Student: The target is small ribosomal subunit protein bS20 from Bacillota.

Target sequence: MPNIKSAEKRMKTSAIQRLRNRSRRSALKTAVKKLEKAMGTGVDKAEELLAVTMKELDQAAAAGVIHKNTAARKKSRLMKKINALKQAAAE

Starting binder: PSEKAYQIIAKYDKKFDKELDEHIAELSKKFKSGEISFKEMAESINDADAGADELYDELAEALAQ

Predicted structure:
Amino acid sequence: MPNIKSAEKRMKTSAIQRLRNRSRRSALKTAVKKLEKAMGTGVDKAEELLAVTMKELDQAAAAGVIHKNTAARKKSRLMKKINALKQAAAE
Amino acid sequence: PSEKAYQIIAKYDKKFDKELDEHIAELSKKFKSGEISFKEMAESINDADAGADELYDELAEALAQ
Repeated sequence: MPNIKSAEKRMKTSAIQRLRNRSRRSALKTAVKKLEKAMGTGVDKAEELLAVTMKELDQAAAAGVIHKNTAARKKSRLMKKINALKQAAAE
Repeated sequence: PSEKAYQIIAKYDKKFDKELDEHIAELSKKFKSGEISFKEMAESINDADAGADELYDELAEALAQ
């Protein structure tokens, strides 16, 4: 049996959680960048990806990966940008 | 440590929201006049937004330590 039980396990578990949270934040940034790239292609694709990305932001906040205020701000900005594109396309 | 960080981030977020609104208005005007394409407008709006995201990420990482 390993004799590296409590302290080393605690360090490894903490390091794994930090790596997992950083990976989840990185995956979220990738989803946002994919949405922003789609905005230049057209409103329909951007709206499809917006719905997915807003769910991911809410889920990340619920899991404690990001602060709920961070999720609310990102959602508000993404909606603002896409609404502006929708208005421009309609006129 | 995170509460002071979020107060600082909230202050910058408010200022940046106003700046983004101004950029969006300017870019929409250029698109409507034909000066830029729809793709150029979308890319420019995202460029205007990108600087704040980098700052938020740096502040959040620094203060999560």

All structures and outcomes here are computed predictions, not measurements.

What does D13N+F16R+K39L+E43Q do to the starting binder, our template?

Tutor: Binder D13 forms salt bridges with target R73 and R77, F16 grazes target R77, K39 rests on target G40, and E43 has no steady partner. Predicted affinity stays about the same, and the template stands. N13 hydrogen-bonds to target R73, while R16 makes a backbone hydrogen bond with target R77 but brings like charges together. L39 still meets target G40. Gains and losses may cancel.

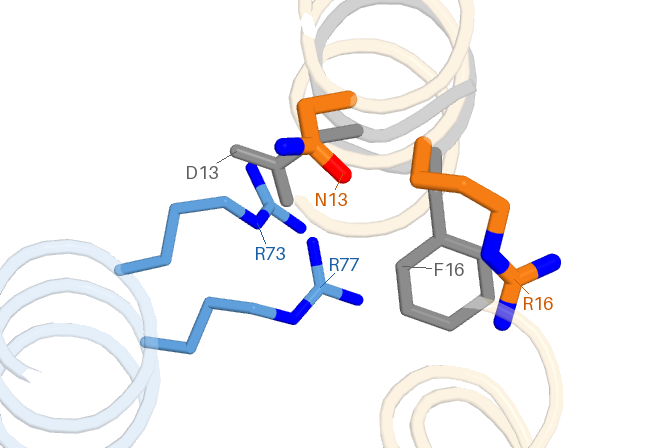
D13N and F16R near target R73 and R77, with old side chains gray, new ones orange and target residues blue. Dashes in these pictures mark polar contacts in a single prediction; the text counts only contacts that most of the models share.

Student: What about Y6K+K11E?

Tutor: Binder Y6 lies against target H67, while K11 has no lasting contact. The modelled interface is about as good as before, so the template stays. Neither new residue engages the target, suggesting that the tyrosine contact is dispensable.

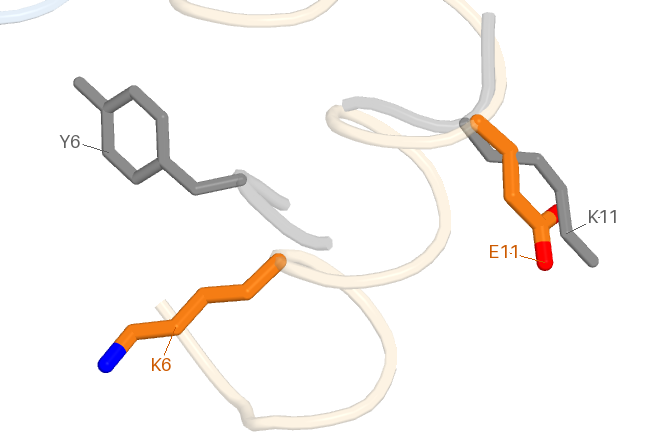
Y6K and K11E, with the old binder laid onto the new pose.

Student: And F16N+N46F?

Tutor: Binder F16 grazes target R77. N46 nestles against target E36 and M39, hydrogen-bonding to the E36 backbone and to K81. The modelled interaction gets much weaker. F46 touches target E36, M39, L78 and K81, but the hydrogen bonds vanish and the binder shifts. A bulky ring probably cannot replace the small polar amide, though F16N may contribute.

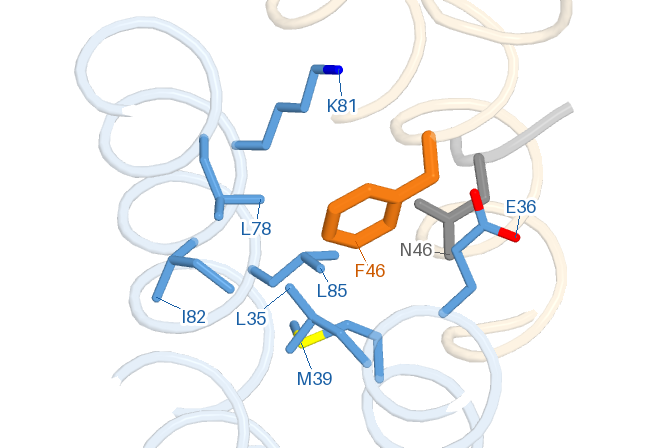
N46F among target residues including E36, M39, L78 and K81.

Student: How does D21W+D53Y fare?

Tutor: These binder aspartates form salt bridges with target K80 and K74, respectively. The step is predicted to impair binding severely. No reliable pose emerges, so new contacts are unknown, but trading negative charges for large rings plausibly suits this basic helix poorly.

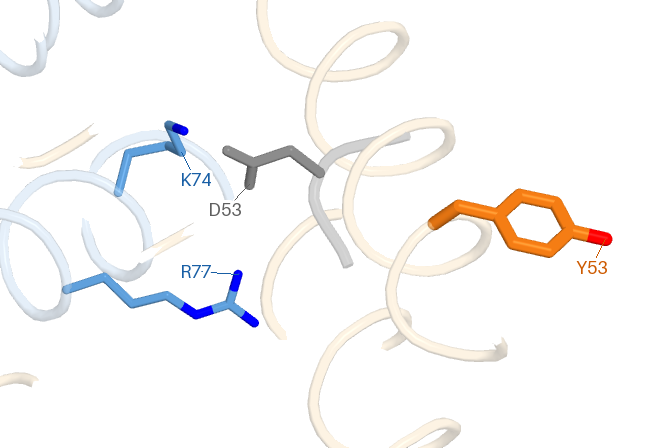
D53Y laid onto the template's pose, beside target K74 and R77.

Student: What happens with I9Q+D17V+D21Q+D49H?

Tutor: Binder I9 brushes target R73, while D17, D21 and D49 share salt bridges to target R77, K80 and K81. Predicted affinity is far lower, and the binder cannot be placed with confidence. Lost charge pairing is a likely cause, although no swap is isolated.

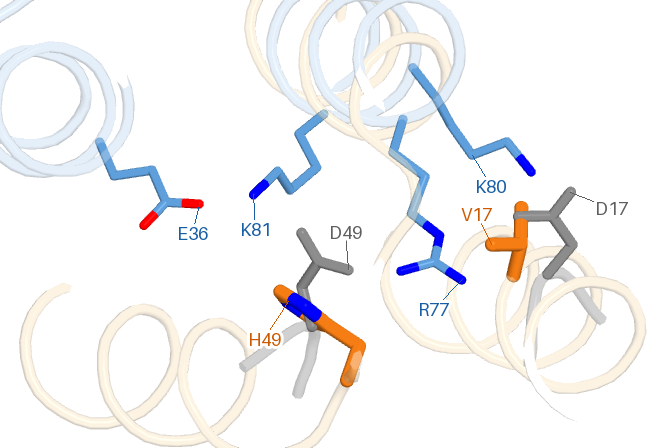
D49H and D17V laid onto the template's pose, with target E36, R77, K80 and K81.

Student: And I9L+A48F?

Tutor: Binder I9 only brushes target R73, and A48 has no steady partner. The modelled interface improves, and this becomes the template. Neither new side chain holds a target contact. Elsewhere, binder M41 gains packing with target L85 and binder D53 a salt bridge with target R73, while binder Y6 leaves target H67. The swaps may adjust how the helices sit, but their own contacts do not explain the gain.

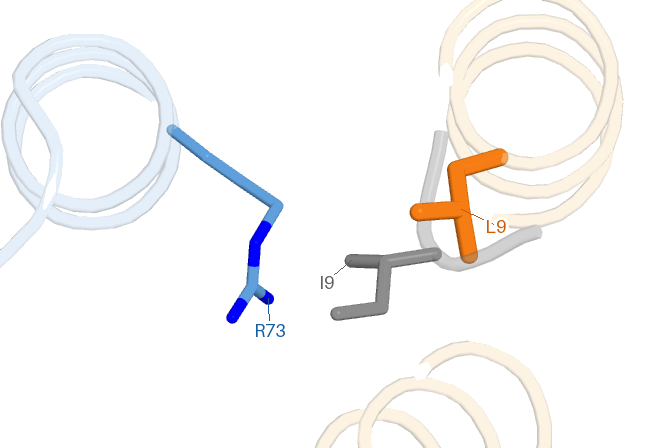
I9L beside target R73.

Student: What does F16Y+N46H do?

Tutor: Binder F16 skims target R77, and N46 hydrogen-bonds to target K81 and the E36 backbone. The modelled interface deteriorates sharply. Y16 still only skims the target. H46 hydrogen-bonds to target E36 but loses K81 and M39, and binder K39 leaves target G40. Polarity alone may be insufficient at binder position 46, with asparagine's shape mattering too.

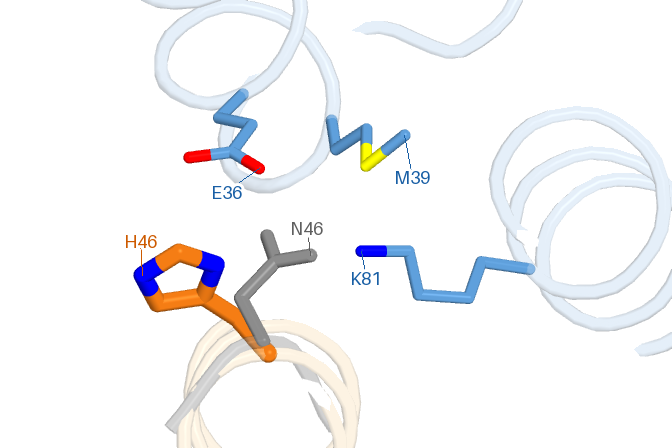
N46H with target E36, M39 and K81.

Student: How about Y6K+L20M+F31L+D49F?

Tutor: Binder Y6 grazes target N69, L20 and F31 rest on target K80 and A88, and D49 pairs with target R77 and K81. This step is predicted to impair binding greatly. M20 moves to target K81 and L31 keeps target A88, but K6 and F49 have no steady partners. The bonds from binder D17 to target K80 and binder N46 to target K81 also disappear. Removing D49 may unsettle the surrounding polar network.

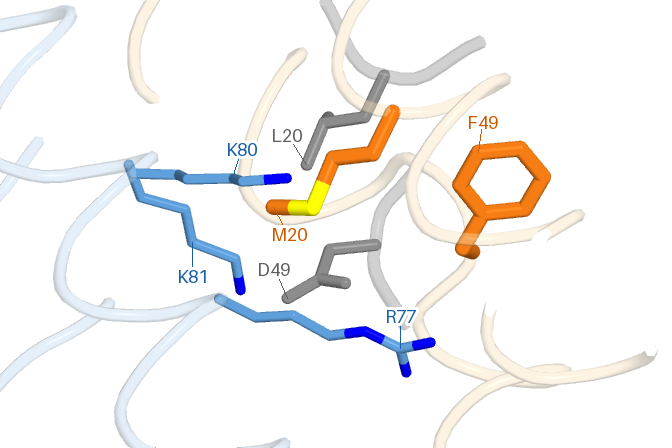
L20M and D49F near target R77, K80 and K81.

Student: What comes of D21T+L27A?

Tutor: Binder D21 leans on target K80 and forms a salt bridge with it, while L27 has no regular contact. The modelled interaction gets far weaker, with no trustworthy pose. The lost bridge and altered packing within the binder might act together, but the cause is unresolved.

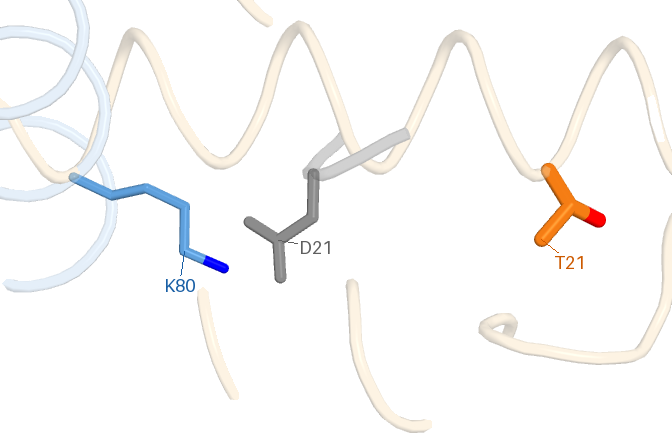
D21T laid onto the template's pose, beside target K80.

Student: And F16W+K32R+F38L+D49W?

Tutor: Binder F16 skims target R77, K32 pairs with target E91, F38 rests on target L85, and D49 bridges target R77 and K81. Predicted affinity is much lower. R32 keeps its salt bridge, but W16 and L38 scarcely reach the target, and W49 holds no contact. Several contacts with target K80 also go. Losing the aspartate is again a suspect, alongside reduced packing at binder position 38.

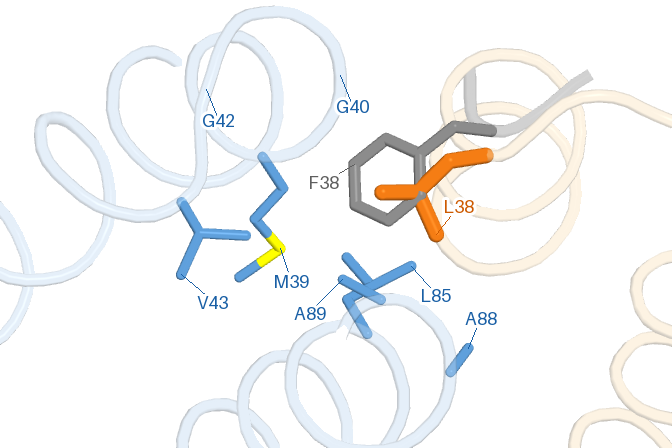
F38L near target residues including V43, L85, A88 and A89.

Student: What about L27A+A52L+Y56F+A60E?

Tutor: Binder L27 and A60 lack steady contacts, A52 grazes target R77, and Y56 lies against target R73. The modelled interaction gets stronger, making this the template. F56 keeps the contact with target R73, so the hydroxyl seems unnecessary. E60 just reaches target T70, while A27 and L52 have no steady partners. Binder F38 gains target A89, and binder L20 loses target K80. The benefit may be indirect, and no single swap can claim it.

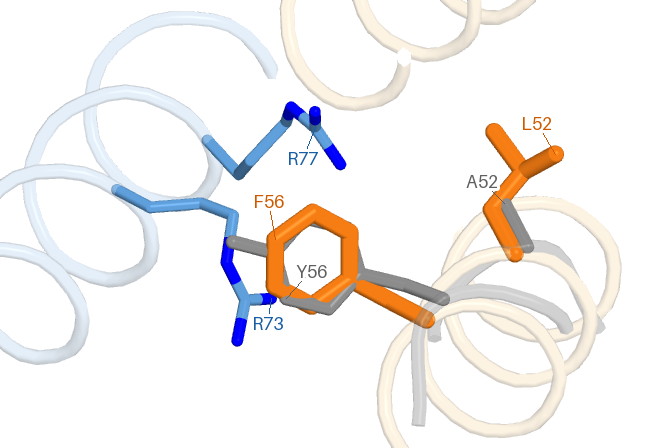
Y56F and A52L near target R73 and R77.

Student: How does I24Y+F38L+K39E+D49W turn out?

Tutor: Binder I24 touches target K80 and A84, F38 sits against target V43, L85 and A89, K39 meets target G40, and D49 bridges target R77 and K81. The modelled interface deteriorates greatly, leaving no dependable pose. This fits a need for D49, although the other swaps could also disrupt packing.

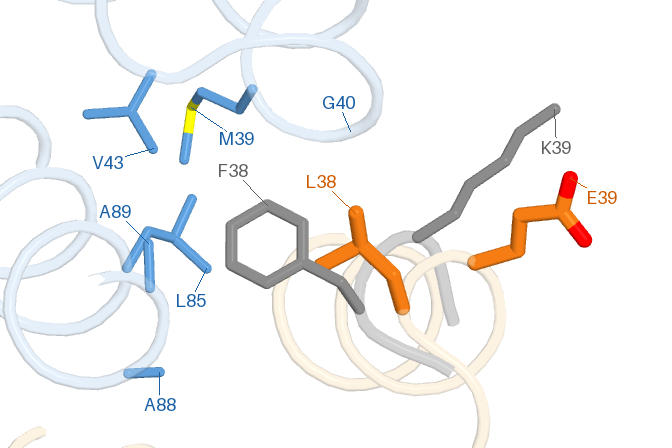
F38L and K39E laid onto the template's pose, near target G40, V43, L85 and A89.

Student: And K39N+N46L?

Tutor: Binder K39 rests on target G40, while N46 touches target E36 and hydrogen-bonds to K81. The pair is predicted to impair binding substantially. N39 loses contact, and L46 lies against target E36, K81 and L85, with a backbone hydrogen bond to K81. The binder shifts, and its D17 loses target K80. Extra nonpolar contact apparently cannot replace the amide's bonding.

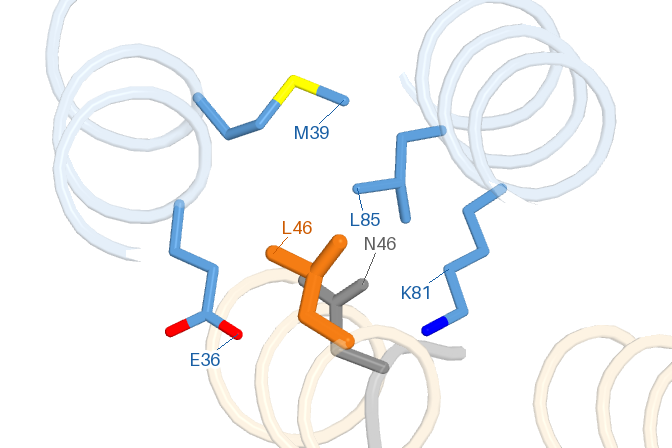
N46L with target E36, M39, K81 and L85.

Student: What does D21T+F38R give?

Tutor: Binder D21 pairs with target K80, and F38 covers target V43, L85 and A89. Predicted affinity is essentially unchanged, and the template is kept. T21 hydrogen-bonds to target K80, perhaps standing in for the salt bridge, while R38 only brushes target L85 and A89. Neither original residue seems essential here. D21T and L27A are thus each tolerated in other company, so their poor result together probably depends on context.

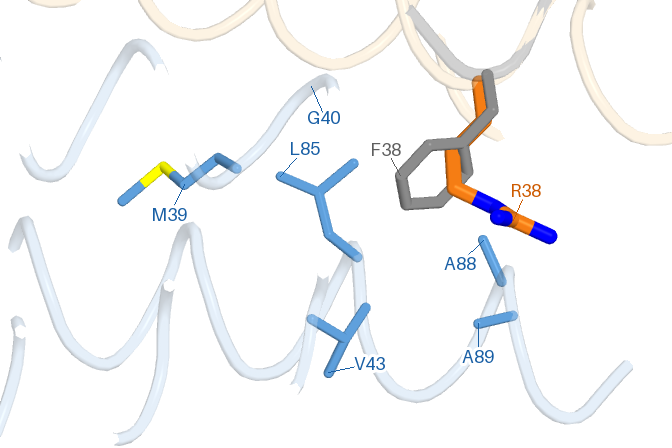
F38R near target residues including V43, L85 and A89.

Student: What about D13E+N46L+D53Q+F56N?

Tutor: Binder D13 and F56 lean on target R73, with D13 also bridging to target R77. N46 hydrogen-bonds to target K81, and D53 pairs with target R73 and K74. The modelled interaction gets weaker. E13 keeps the bridge, Q53 hydrogen-bonds to target R73 and K74, and N56 to target R73 and R77. L46 touches target E36, M39 and K81 without a hydrogen bond. The new polar contacts may only partly offset losing binder N46 and the charge of D53.

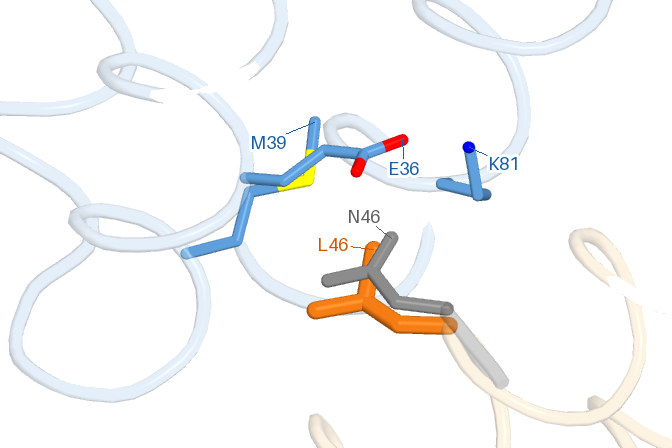
N46L beside target E36, M39 and K81.

Student: And I24T+M41K?

Tutor: Binder I24 contacts target K80 and A84, and M41 lies on target L85 and A88. Predicted affinity is lower. T24 hardly reaches target A84, while K41 keeps methionine's partners but places a charge beside them. Both swaps plausibly erode hydrophobic packing.

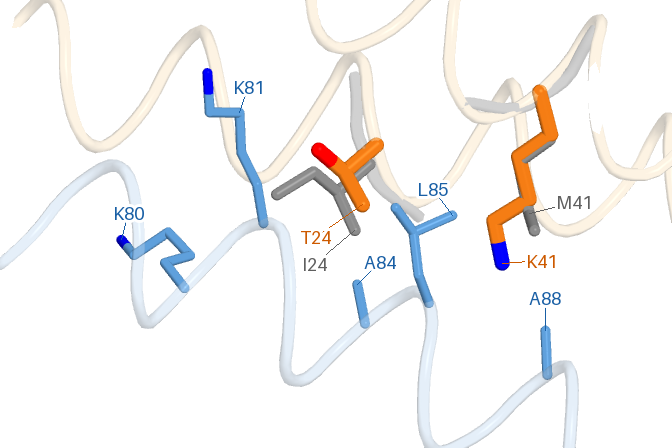
M41K and I24T with target K80, K81, A84, L85 and A88.

Student: Which design is best overall?

Tutor: It is the template carrying I9L+L27A+A48F+A52L+Y56F+A60E, whose predicted affinity is far higher than the starting binder's.

Final binder: PSEKAYQILAKYDKKFDKELDEHIAEASKKFKSGEISFKEMAESINDFDAGLDELFDELEEALAQ

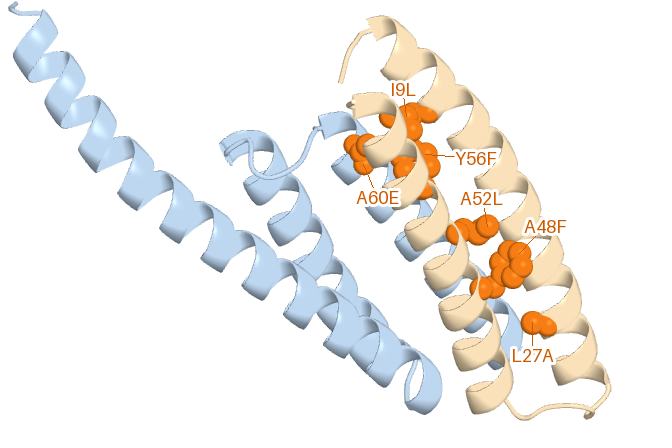
The final complex, with the target pale blue, the binder pale orange and side chains that differ from the start as orange spheres.

Student: What does this target want from a binder?

Tutor: The predictions favor acidic residues at binder positions 13, 17, 21, 49 and 53, facing target R73, K74, R77, K80 and K81, although neutral hydrogen-bonding residues can be tolerated at 13 and 21. The strongest case is for binder D49 and the small amide of N46: every step replacing either weakens the modelled interaction, though always alongside other swaps.

They also favor nonpolar side chains at binder positions 24 and 41, against target A84, L85 and A88, while positions 6 and 38 appear more forgiving. Predicted gains come with combined swaps mostly outside the main contacts, keeping a ring at binder position 56 against target R73. The changes to avoid are bulky replacements at binder positions 46 and 49, removing several acidic side chains at once, and making 24 and 41 polar together.